Researcher: The target is the bacterial killer suppression protein HigA: MYGSKMAGKLQQRLMELKAAICLDDISRRPPPRCHLMTGDRDGQLSVDLKHPYRLYFIPANDPIPKTDDGSLDWCKVTEIEIIEVFDPH

The starting design is a 63-residue minibinder: QPPRKLLLEKTVNGKTYRLYKEGDYYVLEIEEDGEVQEFRVKEERSPKLRILLYELFDLLSKQ

Here is the predicted structure of the unmutated complex.
């Protein structure tokens, strides 16, 4: 059980994701601190929920948008799939 | 395509939240002003996220 604070943070992040035209609209600074993962979660992104939990997701556009250098094209990511809520620590 | 089964629905402050079951996925739909966003969650990957989704609807019920 996560409680109402965690559910409230999820609600806030979902509203931010809904309001975004594309992934580039999501702040890379706190409170969401959206960023790409590496290593075992390569290709996933995370945003913060109630510390220490994060919401992990992937781009769901088919194909996944890439720039000419092969990196994720944040401005063209308009669909996501939620993977999990997890404490990475 | 598997049929989408509505599990929960709540409208708060002009936003309608709907939770569906669709095959192996939960689908959270949020509608406001005719605009709809869907968030898909594969059930087997995050049982804790399923619990959190139900807690979200409990929070919505409290206004």
């Amino acid at each position: 059980m996560y409680g109402s604070k965690m559910a409230g943070k999820l609600q806030q992040r979902l509203m931010e994701l809904k309001a975004a035209i594309c992934l580039d609209d999501i702040s890379r600074r706190p409170p969401p601190r959206c960023h790409l993962m590496t290593g075992d979660r390569d290709g996933q992104l995370s945003v913060d929920l109630k510390h220490p939990y994060r919401l992990y997701f992937i781009p769901a556009n088919d194909p996944i948008p890439k720039t000419d250098d092969g990196s994720l094209d944040w401005c063209k990511v308009t669909e996501i799939e939620i993977i999990e809520v997890f404490d990475p620590h | 395509q598997p049929p989408r089964k509505l599990l929960l629905e709540k409208t708060v402050n002009g936003k309608t939240y709907r939770l569906y079951k669709e095959g192996d996925y939960y689908v959270l739909e949020i509608e406001e002003d005719g605009e709809v966003q869907e968030f898909r969650v594969k059930e087997e990957r995050s049982p804790k996220l399923r619990i959190l989704l139900y807690e979200l609807f409990d929070l919505l019920s409290k206004q």

Where do they meet?

Modeller: The site spans the target's N-terminus, the helix running through Leu10, Leu14 and Lys18, and the strand around Ile82. The binder covers it with a sheet and a helix. All structures here are computed, and each mutation's effect is deduced from how a prediction model rates the interface, with nothing measured. Each trial is compared with the baseline, the best design so far.

Researcher: The first trial is E55T. Glu55, on the binder's helix, rests against the target's Met1 and Tyr2 and hydrogen-bonds to the backbone of Tyr2 and Gly3. What happens?

Modeller: Predicted binding is weaker. Thr55 touches only the target's Ala7, and is probably too short to reach the N-terminal backbone.

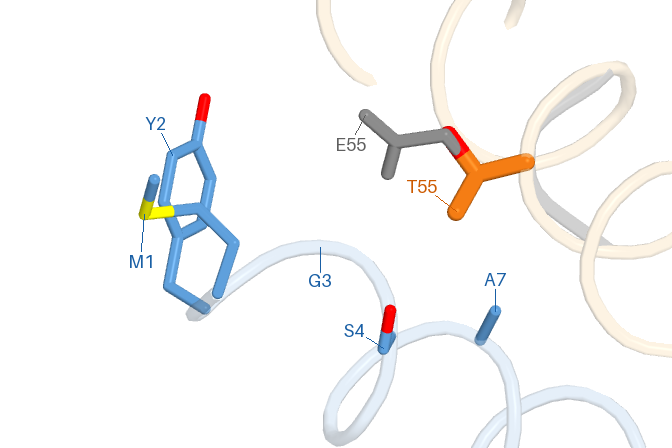
E55T near the target's Met1, Tyr2, Gly3 and Ala7, with the old side chain gray, the new one orange and target residues blue. In every panel, a dashed line is a polar contact in that particular model; only those that persist from model to model count as bonds in the text.

Researcher: And F39Y? Phe39, on the binder's fourth strand, nestles among the target's Leu14, Leu17, Lys18, Ile80 and Ile82.

Modeller: The variant is far less likely to bind, by the model, which cannot place it reliably. The pocket is largely hydrophobic and presumably offers the added hydroxyl neither room nor a hydrogen-bond partner.

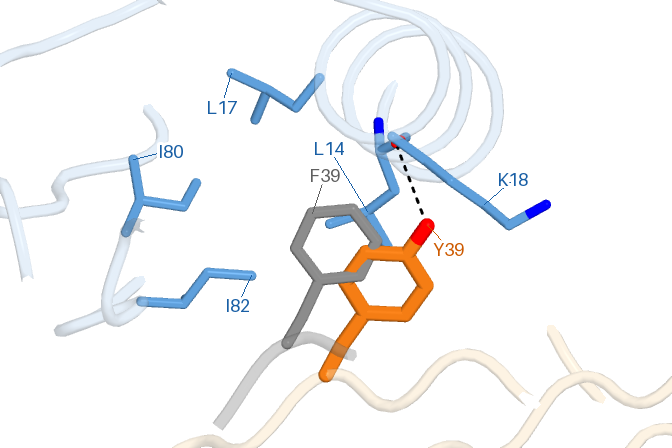
F39Y among the target's Leu14, Leu17, Lys18, Ile80 and Ile82.

Researcher: What about L52I, where the binder's helix meets the target's Tyr2, Met6, Ala7 and Leu10?

Modeller: It ranks worse. Ile52 keeps those neighbours and adds the target's Val85, so the contacts don't explain the drop. Isoleucine branches close to the backbone, which may suit this helix less well.

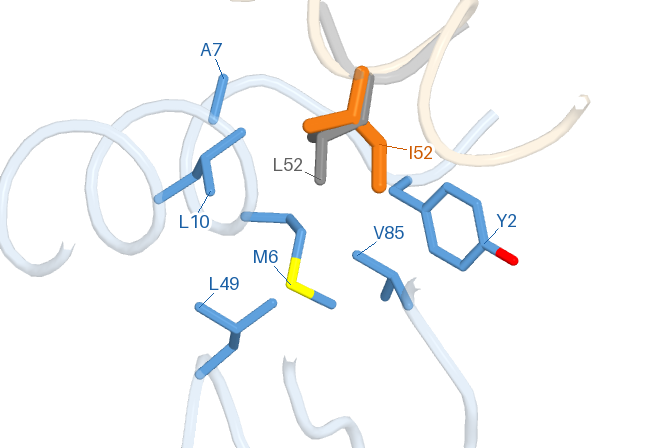
L52I with the target's Tyr2, Met6, Ala7, Leu10 and Val85.

Researcher: R40E reverses a charge on the fourth strand, where the binder's Arg40 forms a backbone-to-backbone hydrogen bond with the target's Ile82.

Modeller: The modelled interaction gets much weaker, and the pose becomes uncertain. Glutamate can make the same backbone bond, so the side chain is the likely cause, perhaps through repulsion from the target's nearby Glu81.

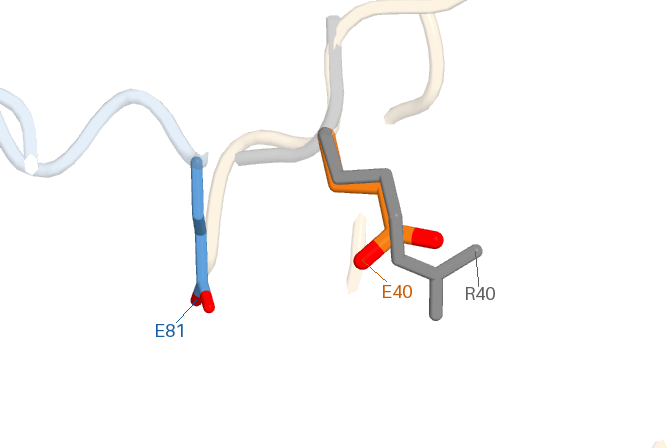
R40E beside the target's Glu81.

Researcher: Leu53, on the binder's helix, only grazes the target's Leu10. How does L53N fare?

Modeller: It ranks far worse, with no dependable pose. So light a contact hardly explains that. Leu53 may help hold the binder's helix against its sheet, a job for which polar asparagine is ill suited.

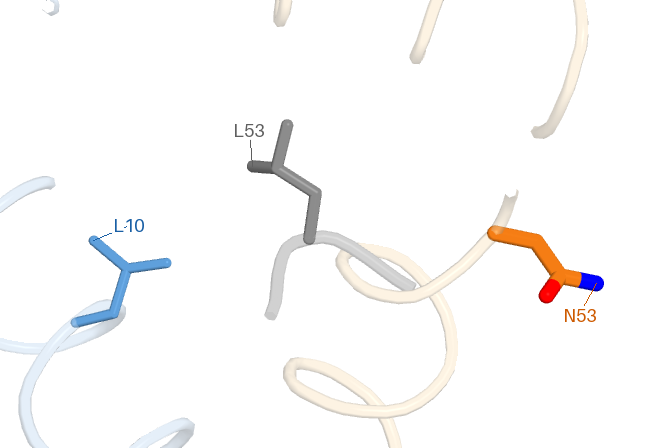
L53N laid onto the earlier design's pose, near the target's Leu10.

Researcher: I30W enlarges a residue on the binder's third strand that lies against the target's Met15 and Lys18.

Modeller: This is expected to be a much weaker binder, and the model settles on no convincing arrangement. The space between sheet and target helix may be too tight for tryptophan.

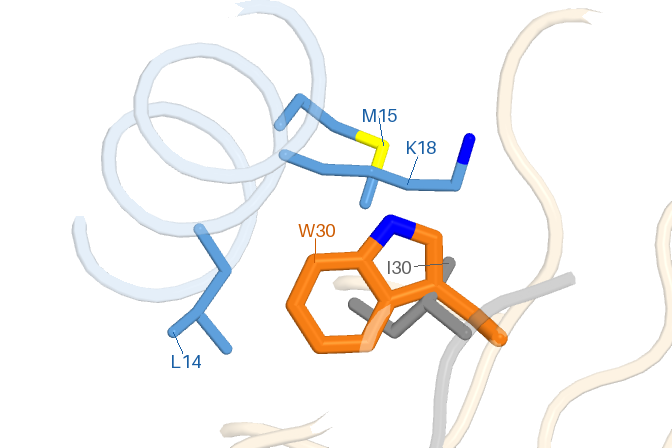
I30W laid onto the earlier design's pose, by the target's Leu14, Met15 and Lys18.

Researcher: On the same strand, Glu32 just brushes the target's Lys18. What does E32F do?

Modeller: Predicted binding weakens. Phe32 finds no lasting contact with the target, so the mutation seems to give up a favorable charge near the lysine for nothing.

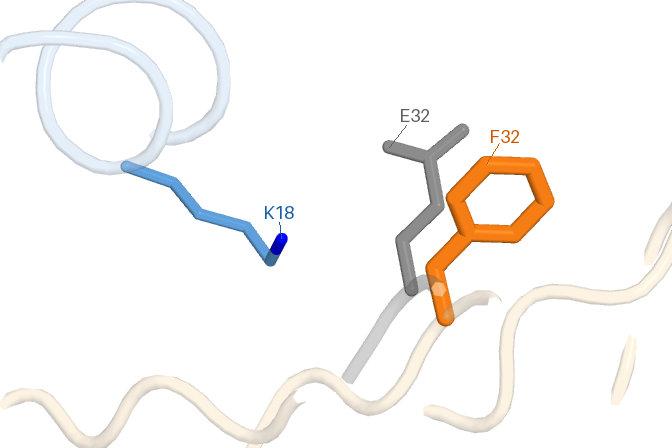
E32F near the target's Lys18.

Researcher: E55F puts a ring in place of the binder's glutamate that hydrogen-bonds to the target's N-terminal backbone.

Modeller: Binding becomes far less likely, by the model, and no trustworthy pose emerges. Phenylalanine's side chain cannot make those bonds, and its bulk may add to the cost.

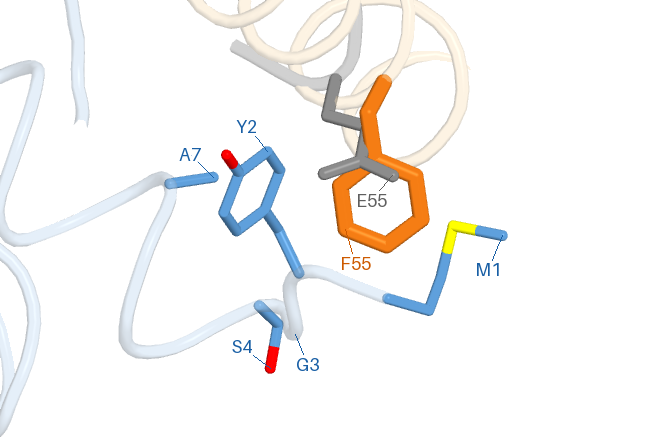
E55F by the target's Met1, Tyr2, Gly3, Ser4 and Ala7.

Researcher: How about V41M? Val41, on the binder's fourth strand, leans on the target's Ile82.

Modeller: The modelled interaction gets stronger, and V41M joins the baseline. Met41 has the same partner, Ile82, so no new contact accounts for the gain. A longer, flexible, nonpolar chain may fill the space there better.

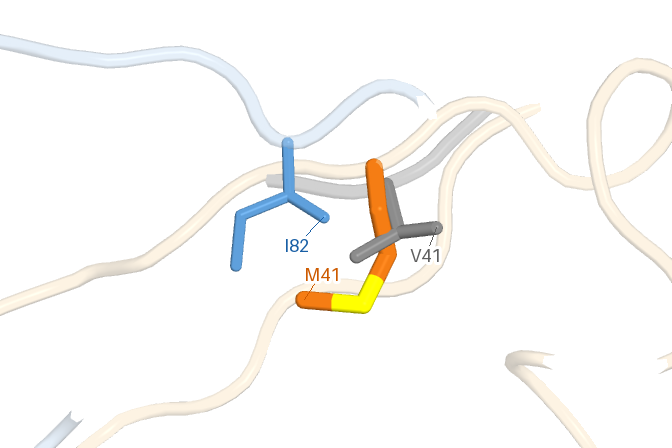
V41M against the target's Ile82.

Researcher: L59E adds a charge to the binder's helix, where Leu59 covers the target's Ala7.

Modeller: It is expected to be a weaker binder. Glu59 touches the target's Ser4 as well as Ala7, but a carboxylate is probably a poorer cover for alanine's methyl group.

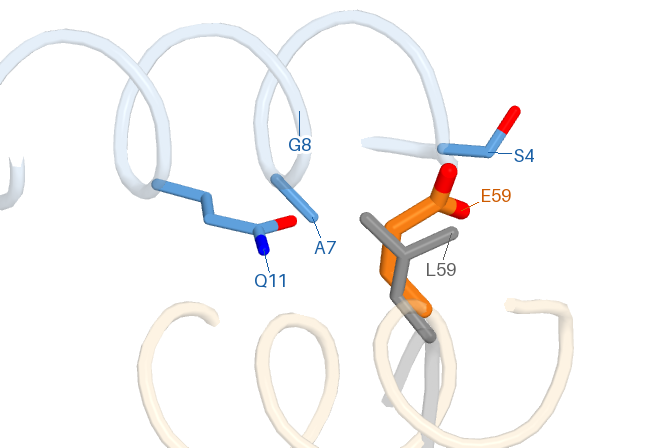
L59E near the target's Ser4, Ala7, Gly8 and Gln11.

Researcher: In the current baseline, the binder's Glu32 forms a salt bridge with the target's Lys18. What comes of E32Y?

Modeller: It ranks worse. Tyr32 only skims Lys18, and the bridge is gone. As with phenylalanine, a ring appears to be a poor trade for the negative charge.

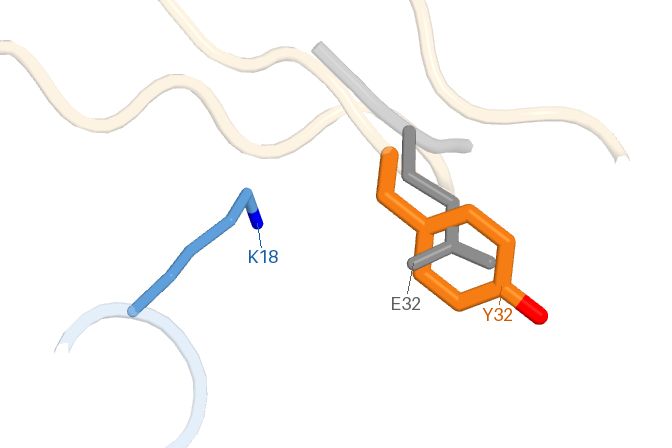
E32Y beside the target's Lys18.

Researcher: I30R swaps the binder's isoleucine against the target's Met15 and Lys18 for a long, charged side chain.

Modeller: Predicted binding is much weaker, and the binder's placement is unclear. Like tryptophan, arginine may be too large, and it would also bring positive charge close to Lys18.

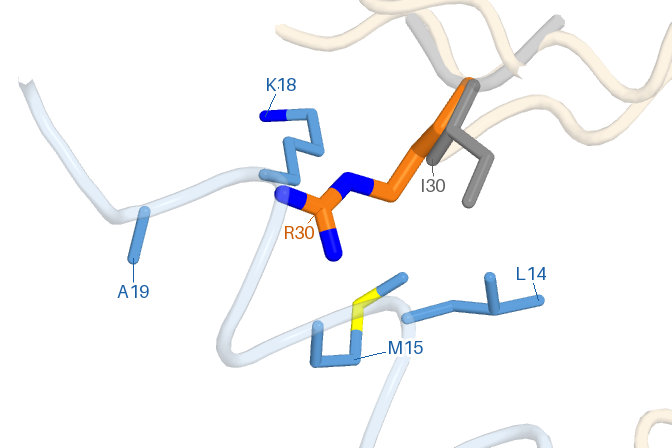
I30R laid onto the earlier design's pose, by the target's Leu14, Met15, Lys18 and Ala19.

Researcher: And E55L, with leucine replacing the binder's glutamate beside the target's Met1, Tyr2 and Gly3?

Modeller: It ranks far worse. Leu55 scarcely reaches the target's Ala7, and elsewhere the binder's Glu32 loses its bridge to Lys18. Threonine, phenylalanine and leucine all give up glutamate's backbone hydrogen bonds, which suggests these anchor the helix.

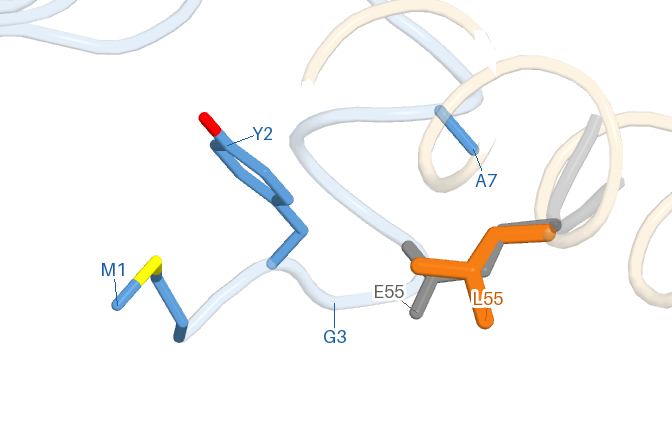
E55L near the target's Met1, Tyr2, Gly3 and Ala7.

Researcher: Tyr25, on the binder's third strand, has only a faint contact with the target's Glu81. What does Y25M change?

Modeller: Predicted binding is about the same, so the baseline keeps tyrosine. Met25 is just as marginal against Glu81, and the interface seems to depend little on this ring.

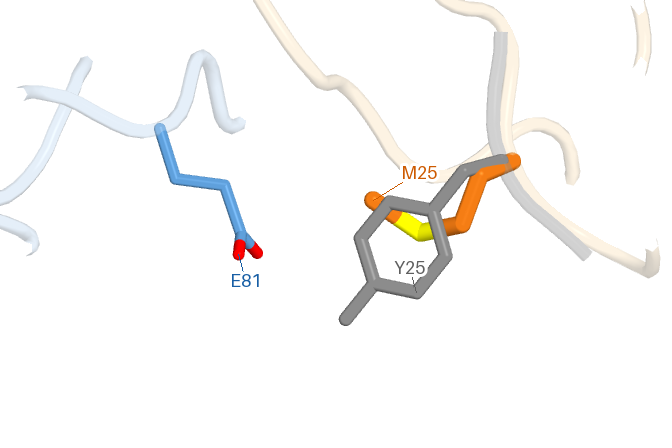
Y25M near the target's Glu81.

Researcher: L28W is on that strand too, where the binder's Leu28 lightly touches the target's Leu14.

Modeller: The variant is much less likely to bind, by the model, and has no well-defined pose. Tryptophan could crowd either Leu14 or the binder's own core.

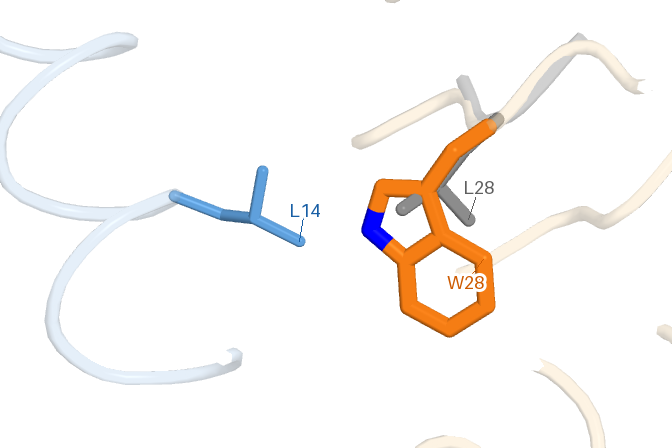
L28W laid onto the earlier design's pose, near the target's Leu14.

Researcher: What about I30Y, placing tyrosine where the binder's Ile30 meets the target's Met15 and Lys18?

Modeller: The modelled interaction gets far weaker, again without a reliable pose. Tryptophan, arginine and tyrosine differ chemically but are all bigger than isoleucine, so limited room is the simplest reading.

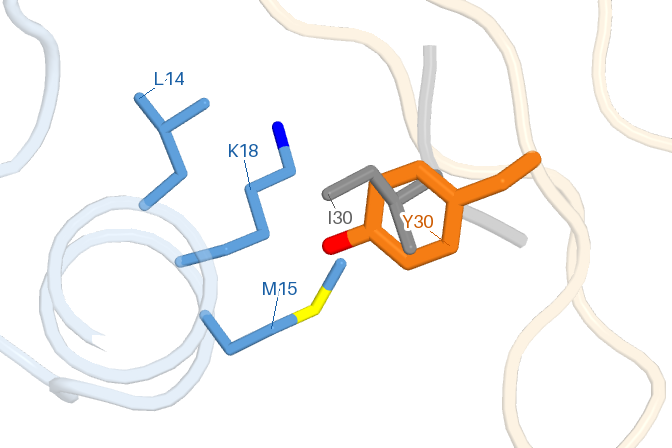
I30Y with the target's Leu14, Met15 and Lys18.

Researcher: M41Q replaces the binder's methionine on the target's Ile82 with a side chain of similar length.

Modeller: It is expected to be a much weaker binder, and the model is unsure where it sits. Valine and methionine both give a defined interface, so this spot apparently needs a nonpolar group, with length helping only if that need is met.

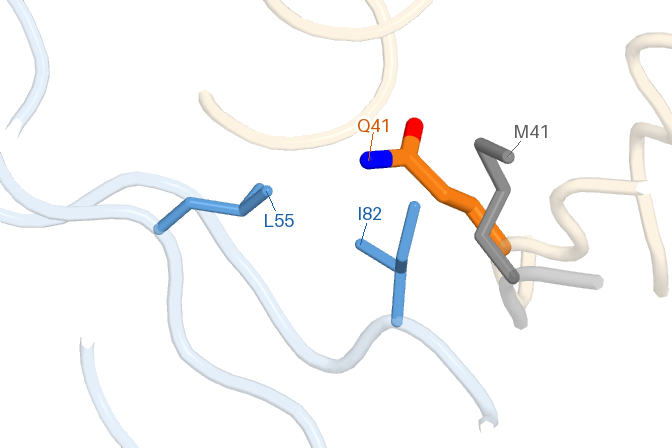
M41Q laid onto the earlier design's pose, by the target's Leu55 and Ile82.

Researcher: Gln37, on the binder's fourth strand, lies along the target's Lys18. How does Q37K do?

Modeller: Predicted binding is stronger, and Q37K is carried forward alongside V41M. Lys37 still lies along Lys18 and now hydrogen-bonds to the backbone of the target's Thr78. Its extra reach probably allows that bond, and the target's acidic Glu79 nearby may offset having like charges side by side.

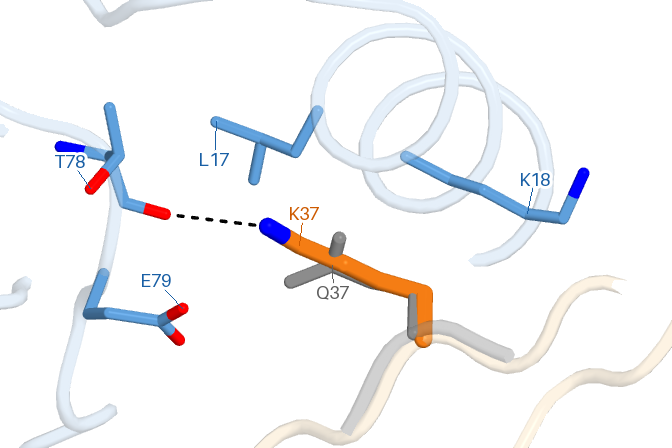
Q37K with the target's Leu17, Lys18, Thr78 and Glu79.

Researcher: And S61A? Ser61, on the binder's helix, has no consistent contact with the target.

Modeller: It ranks about level, and the baseline keeps serine. Ala61 also stays clear of the target, which probably explains the indifference.

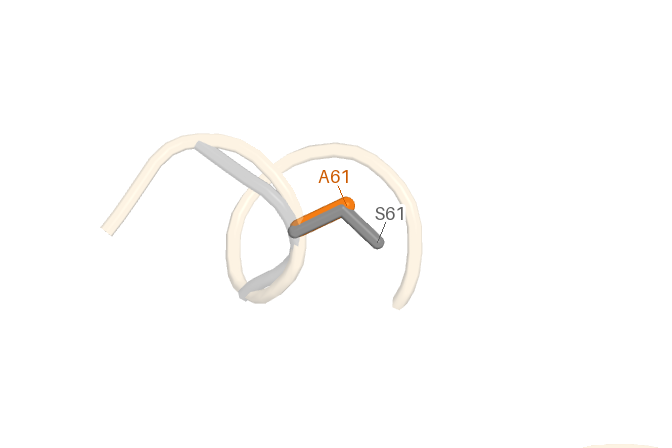
S61A, with no target residue close enough to be drawn.

Researcher: Which design comes out best overall?

Modeller: The one carrying V41M and Q37K, which ranks far better than the start and has a confidently predicted interface. Its sequence is: QPPRKLLLEKTVNGKTYRLYKEGDYYVLEIEEDGEVKEFRMKEERSPKLRILLYELFDLLSKQ

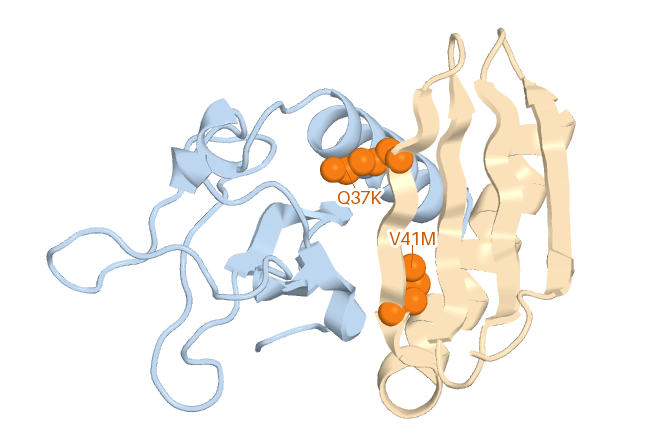
The whole final complex, with the target pale blue, the binder pale orange and side chains that differ from the start as orange spheres.

Researcher: So what does this target want from a binder?

Modeller: The predictions favor a closely fitted nonpolar centre. On the binder, that means phenylalanine at 39 in the pocket between the target's helix and strand, methionine at 41 on Ile82, compact isoleucine at 30 against Met15 and Lys18, and leucines at 52 and 59 along the target's helix. Leucine is also preferred at 28 and 53, though both have little direct contact.

Around that centre they favor specific polar partners: the binder's Glu55 for the target's N-terminal backbone, Glu32 for Lys18, Lys37 for the Thr78 backbone, and Arg40 at the strand pairing with Ile82. The binder's Tyr17 and Gln63 also hydrogen-bond to the target's Gln11, but their importance is untested.

The predictions argue against bulkier residues at binder positions 28 and 30, a hydroxyl on the ring at 39, polar or charged replacements at 41, 53 and 59, an acid at 40, and giving up either glutamate at 32 or 55.